# Mutating an antibody Fv against a Piroplasmida cold shock protein

Target, a putative cold shock protein from Piroplasmida: MTRLNGVCKWFNNKKGYGFITLENGEDVFVHQSEIYADGFRSLHENEKVELEVIMDNNRKKAIHVTGPNGTHVTGTNSHYGRNDNDKFNDGYNRY

Starting antibody Fv: VH: QVQLQESGPGLVKPSETLSLTCTVSGGSINSPEFLWTWIRQSPGKGLEWIGHIIALGARAYNPSLKSRLTISIDTSKTQFSLKLSSVTAADTAIYYCVRDDSLLDQYIWGQGTMVTVSS VL: DIQMTQSPSSLSASVGDRVTITCQASQDIDFELNWYQQKPGKAPKLLIYDASNLQTGVPSRFSGSGSGTDFTFTISSLQPEDIATYFCQHETFDFTAFGGGTKVEIK

The site comprised target strand residues W10, N12, Y17, F19, F29, H31, R59, K60 and K61, with K14, K15, S78 and Y80 in loops. It thus offered aromatic rings alongside positively charged side chains.

Numbering is sequential along each chain. Antibody residues are marked heavy or light, and all others belong to the target. The parent is the best design at each step. All structures and binding effects here were predicted by computation and are not experimental findings.

1. The predicted interface of light E91S was about as good as that of the parent. The CDR-L3 glutamate had formed a salt bridge with target K15, and serine offered a hydrogen bond instead. Heavy S102 exchanged its hydrogen bond to K15 for packing, and heavy D105 lost its bond to N12. The charge at light 91 appeared dispensable, but with no gain the parent was retained.

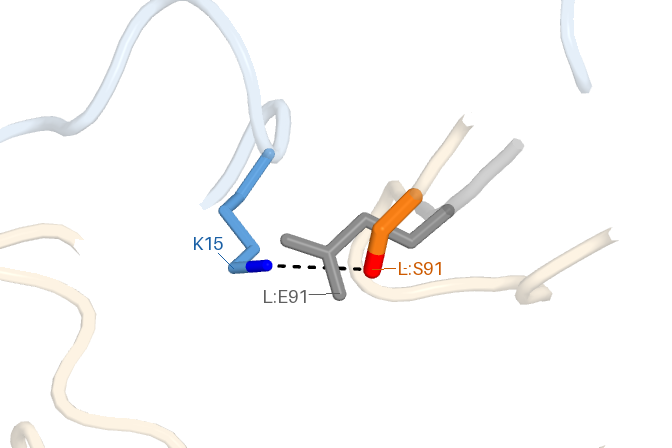
Light E91S beside target K15, with the old side chain gray, the new one orange and target residues blue. Only one of the repeated predictions is pictured each time, with dashes for its possible hydrogen bonds; some don't hold up in repeat predictions, and the text doesn't count them.

2. In predicted binding, heavy L35F was a large step backward from the parent. The CDR-H1 leucine had rested against target K15 and Y17. A rigid ring may have been too bulky there, although the complex could not be modelled reliably enough to tell. Leucine was kept.

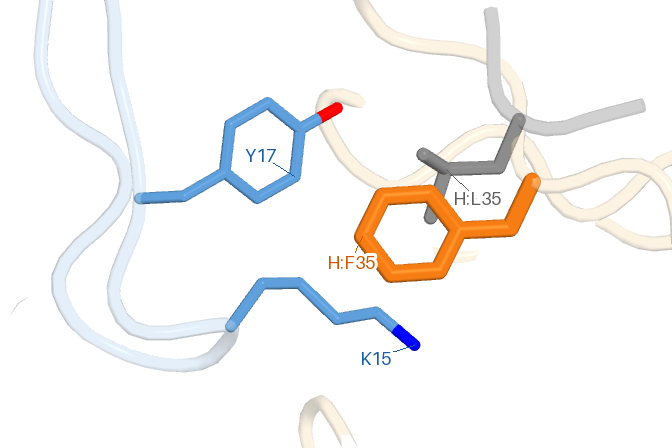
Heavy L35F with target K15 and Y17.

3. When heavy L103Y + D105M was introduced, binding was predicted to weaken greatly. In the parent's CDR-H3, the leucine had lain against target W10 and the aspartate had hydrogen-bonded to N12. No dependable binding geometry emerged, and neither mutation could be blamed alone. Both were discarded.

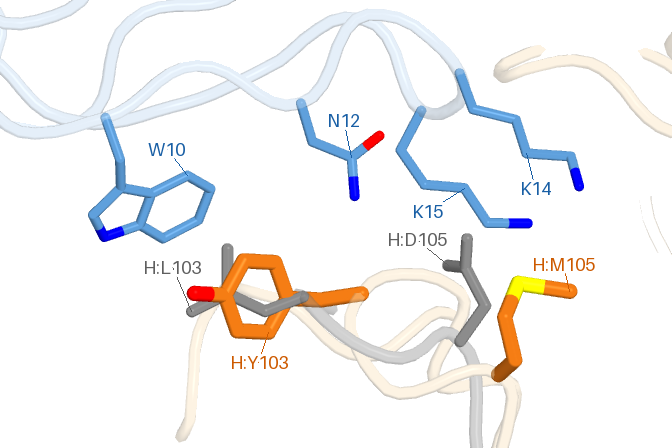
Heavy L103Y + D105M with target W10, N12, K14 and K15.

4. Compared with the parent, heavy L56N was predicted to bind more strongly. This CDR-H2 position kept its backbone hydrogen bond to target R59 but gave up packing against F19, while light H90 lost its contacts with target Y92. A polar amide might better suit a partly exposed position, but the contacts did not explain the gain. This design became the parent.

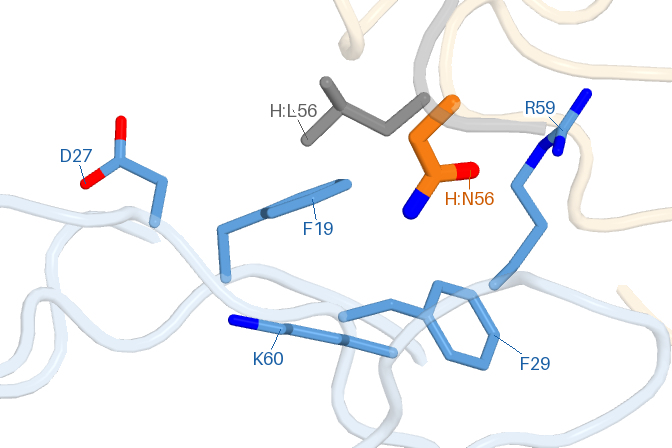
Heavy L56N with target F19, D27, F29, R59 and K60.

5. With heavy P32M + D100W and light D30S + E91D, the antibody was expected to bind worse. Heavy M32 still met target F19, and light D91 preserved a salt bridge to K15. However, heavy W100 replaced another bridge to K15 with packing, and light S30 gave up one to R82. Losing two charge pairs plausibly contributed, and the parent stood.

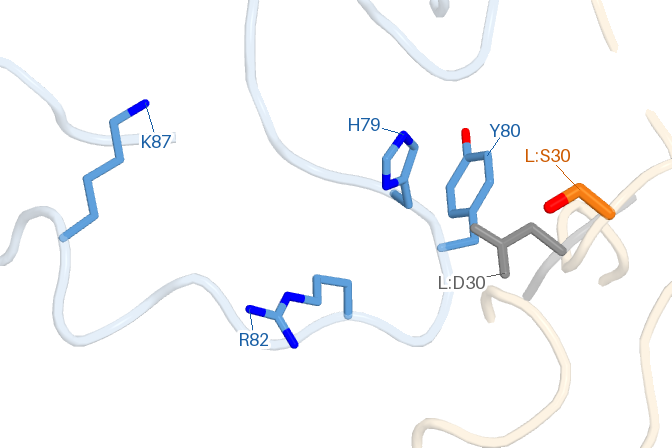
Light D30S with target H79, Y80, R82 and K87.

6. The modelled grip of heavy N56Y + S102Y loosened sharply. Heavy N56 had bonded through its backbone to target R59, while heavy S102 had nestled against W10 and Y17 and hydrogen-bonded to N12, K15 and Y17. Tyrosine may not have fitted the serine's niche, but the design's placement was too uncertain to show this. Neither mutation was kept.

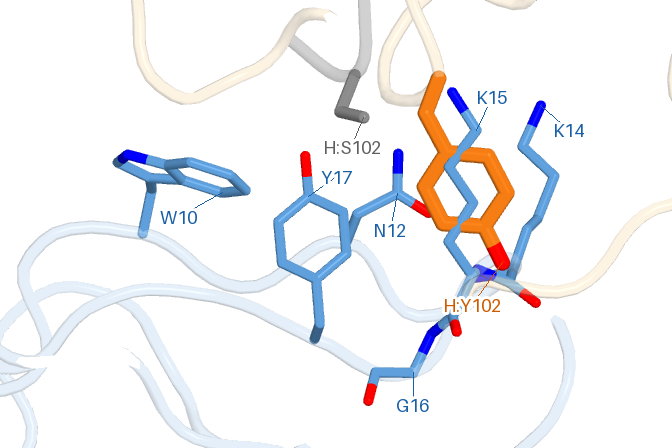
Heavy S102Y laid onto the parent's pose, with target W10, N12, K15 and Y17.

7. The computed interface of heavy D101S + L103Y was far poorer than the parent's. Heavy D101 had only grazed target K15, and its replacement made no lasting contact. Heavy Y103 met N12, whereas the leucine had covered W10. Heavy S102 also lost its W10 packing and its bonds to N12 and Y17, suggesting a disturbed CDR-H3 despite a new contact between heavy P32 and W10. The parent was unchanged.

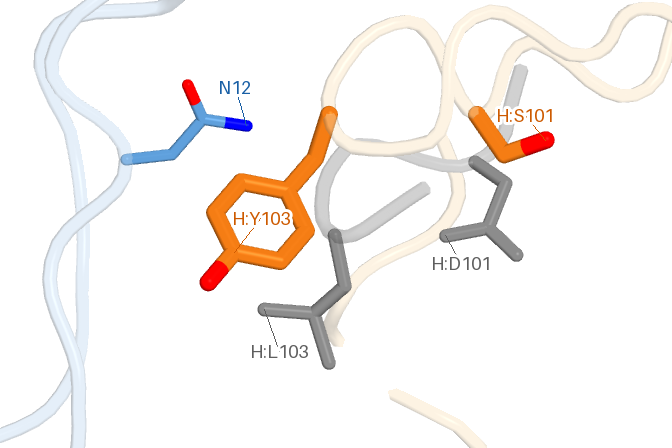
Heavy D101S + L103Y near target N12, with the parent laid onto the new pose.

8. In predicted binding, heavy A58S with light E91L + T92H + F93L was a major setback. Light F93 had packed against target Y17 and F29 and paired its backbone with that of K15; leucine left both rings and bonded to K14. Light L91 lacked the K15 salt bridge, light 92 moved from target Y92 to F88, and heavy S58 kept F29 while adding Y95. The antibody shifted, possibly for want of its aromatic anchor, and the design was dropped.

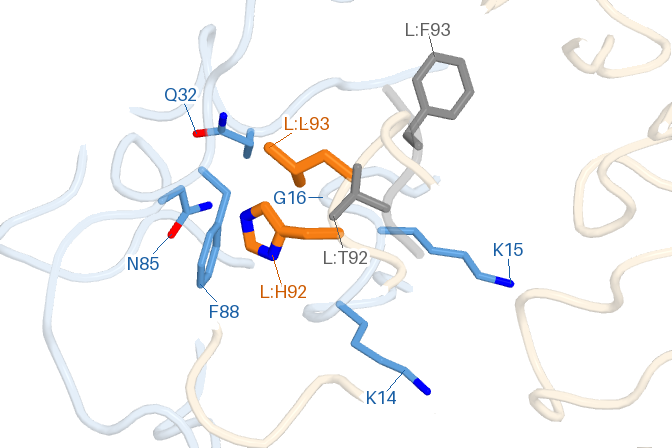
Light T92H + F93L near target K14, K15, G16 and F88, with the parent laid onto the new pose.

9. When light T92G + F93H was introduced, modelled binding weakened greatly. Glycine lost the threonine's contact with target Y92, and histidine left Y17 and F29 for G16, Q32 and the N13 backbone. The antibody again shifted, gaining some heavy-chain contacts while heavy S102 lost its W10 packing and K15 hydrogen bond. This also suggested an anchoring role for light F93, without isolating it. The parent remained.

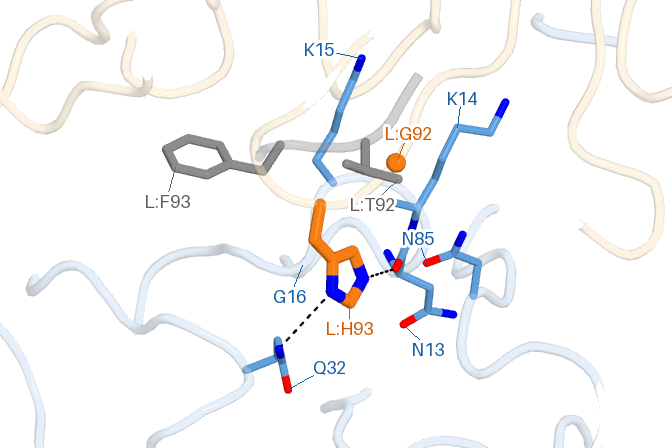
Light T92G + F93H near target N13, K14, G16 and Q32, with the parent laid onto the new pose.

10. Against the parent, heavy P32N + light E32T was computed to be the stronger binder. Both positions kept their partners, target F19 and K14 respectively. Heavy I54 gained packing against Y17, while heavy E33 lost a backbone bond to that residue and light T92 lost contact with target Y92. The loops may have settled better over the aromatic surface, though the contacts gave no clear cause. Both mutations were carried forward.

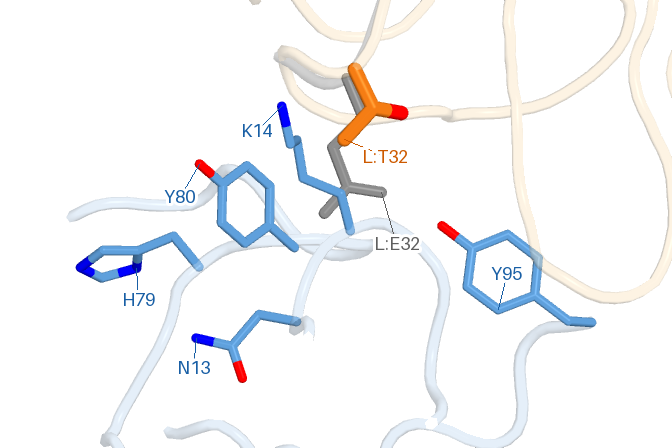
Light E32T with target N13, K14, H79, Y80 and Y95.

11. With heavy N32G + D100S + S102N and light D50E, the antibody was predicted to bind much worse. Light E50 preserved the salt bridge to target K14, but heavy S100 lost the one to K15. Heavy G32 traded F19 packing for a backbone bond to Y17. Heavy N102 was well hydrogen-bonded, yet both it and heavy L103 lost contact with W10. Hydrogen bonds apparently could not replace the charge pair and ring contacts, and the design was set aside.

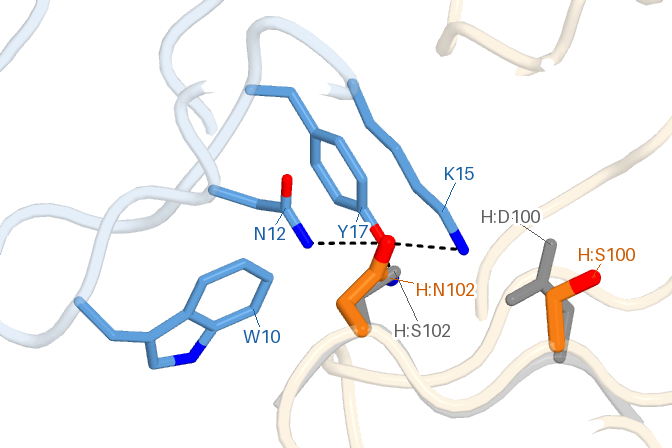
Heavy D100S + S102N with target W10, N12, K15 and Y17.

12. The predicted grip of heavy I54L + S102T loosened greatly. Leucine touched target Y17, F19 and F29, just as isoleucine had. Threonine kept the serine's bonds to N12 and Y17 but lost its K15 bond and W10 packing. The antibody shifted, and heavy D105 lost its bond to N12. One extra methyl group may have crowded the niche at heavy 102. The parent was retained.

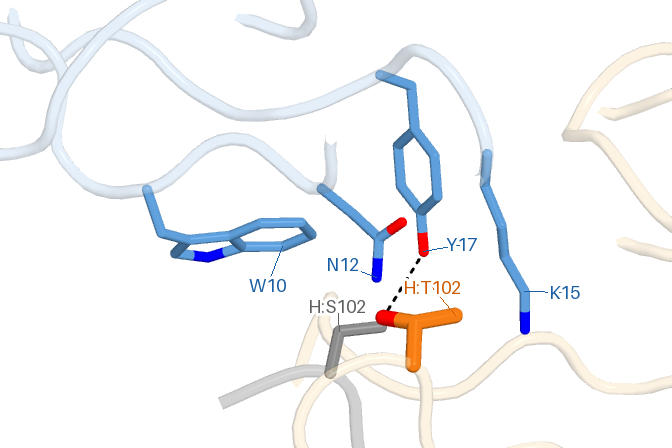
Heavy S102T with target W10, N12, K15 and Y17.

13. The modelled interface of light D50M + T92F was worse than the parent's. Methionine only brushed target K14, where the CDR-L2 aspartate had formed a salt bridge. Phenylalanine reached beyond K15 to G16, Q32, R94 and Y95, and K14 found new partners in heavy Y107 and light E91. Either the lost bridge or the added bulk may have outweighed these extra contacts. Neither mutation was adopted.

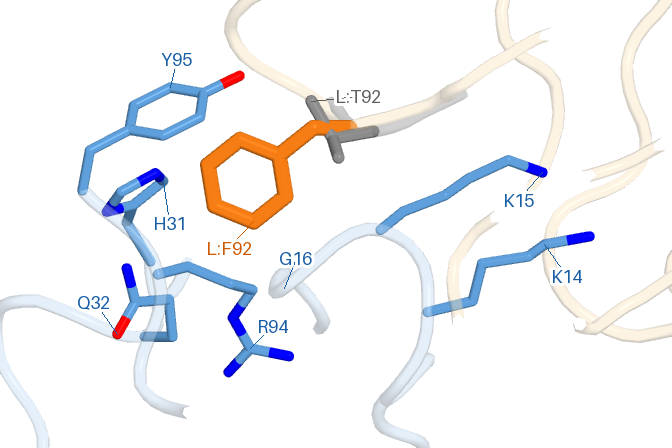
Light T92F with target K15, G16, Q32, R94 and Y95.

14. In predicted binding, light D30G was neither a gain nor a loss. The CDR-L1 aspartate had lain against target Y80 and R82, whereas glycine only skimmed target Y92. Those contacts seemed to contribute little, and the parent stayed.

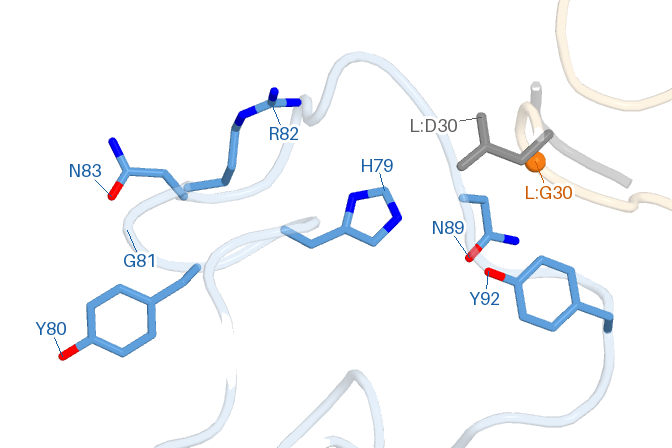
Light D30G with target Y80, R82 and Y92.

15. When heavy I54L + A58I and light F31Y + E91S were introduced, binding was predicted to improve. Heavy L54 kept target Y17, F19 and F29. Alanine at heavy 58 had touched only F29, whereas isoleucine also reached target R59 and K61, whose long side chains offer nonpolar surface. Light Y31 lost contact with N83, light S91 gave up the K15 salt bridge, and heavy N56 lost an F19 contact that had reappeared in the parent. Fuller packing at heavy 58 was a plausible cause, though it was not isolated. All four mutations were kept.

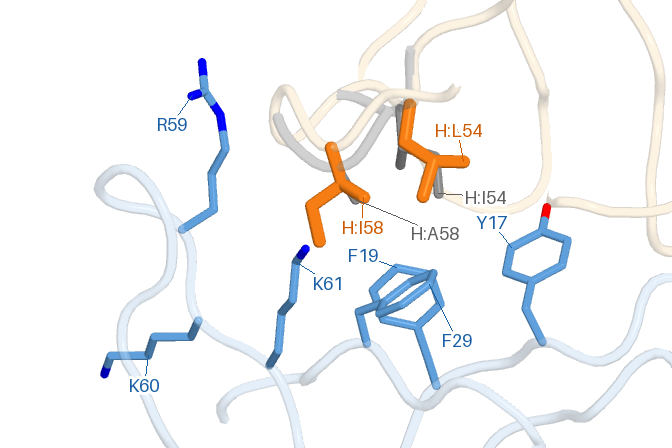
Heavy I54L + A58I with target Y17, F19, F29, R59 and K61.

The best design overall carried heavy P32N + I54L + L56N + A58I and light F31Y + E32T + E91S. Its interface was modelled with confidence, and it was predicted to bind far better than the starting antibody.

Final sequence: VH: QVQLQESGPGLVKPSETLSLTCTVSGGSINSNEFLWTWIRQSPGKGLEWIGHILANGIRAYNPSLKSRLTISIDTSKTQFSLKLSSVTAADTAIYYCVRDDSLLDQYIWGQGTMVTVSS VL: DIQMTQSPSSLSASVGDRVTITCQASQDIDYTLNWYQQKPGKAPKLLIYDASNLQTGVPSRFSGSGSGTDFTFTISSLQPEDIATYFCQHSTFDFTAFGGGTKVEIK

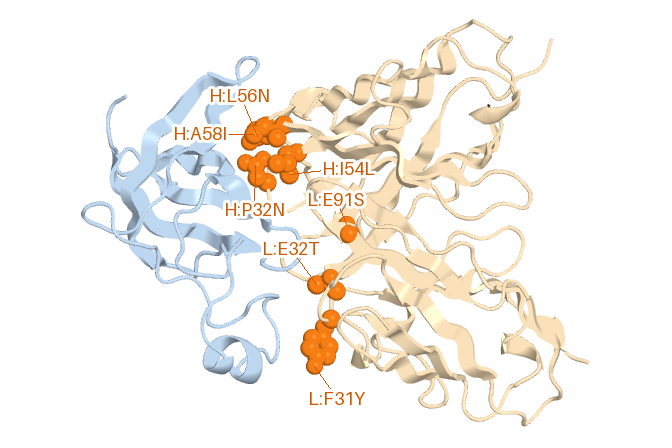
The whole final complex, with the target pale blue, the antibody pale orange and side chains that differ from the start as orange spheres.

The predictions favored nonpolar cover for the target's aromatic surface: heavy L103 on W10, heavy L35 on Y17, leucine or isoleucine at heavy 54 across Y17, F19 and F29, heavy I58 on F29, and light F93 on Y17 and F29. They also favored a small hydrogen-bonding serine at heavy 102, with acids at heavy 100 and light 50 facing target K15 and K14. Asparagine was preferred to leucine at heavy 56, and heavy N32 with light T32 helped as a pair. The acids at light 30 and light 91 were each dispensable.

Most of these preferences were inferred from combined mutations. Within that limit, the predictions argued against enlarging heavy 35 or heavy 102, placing tyrosine at heavy 103, replacing light T92 and light F93 together, or giving up the salt bridges of heavy D100 and light D50 for more packing.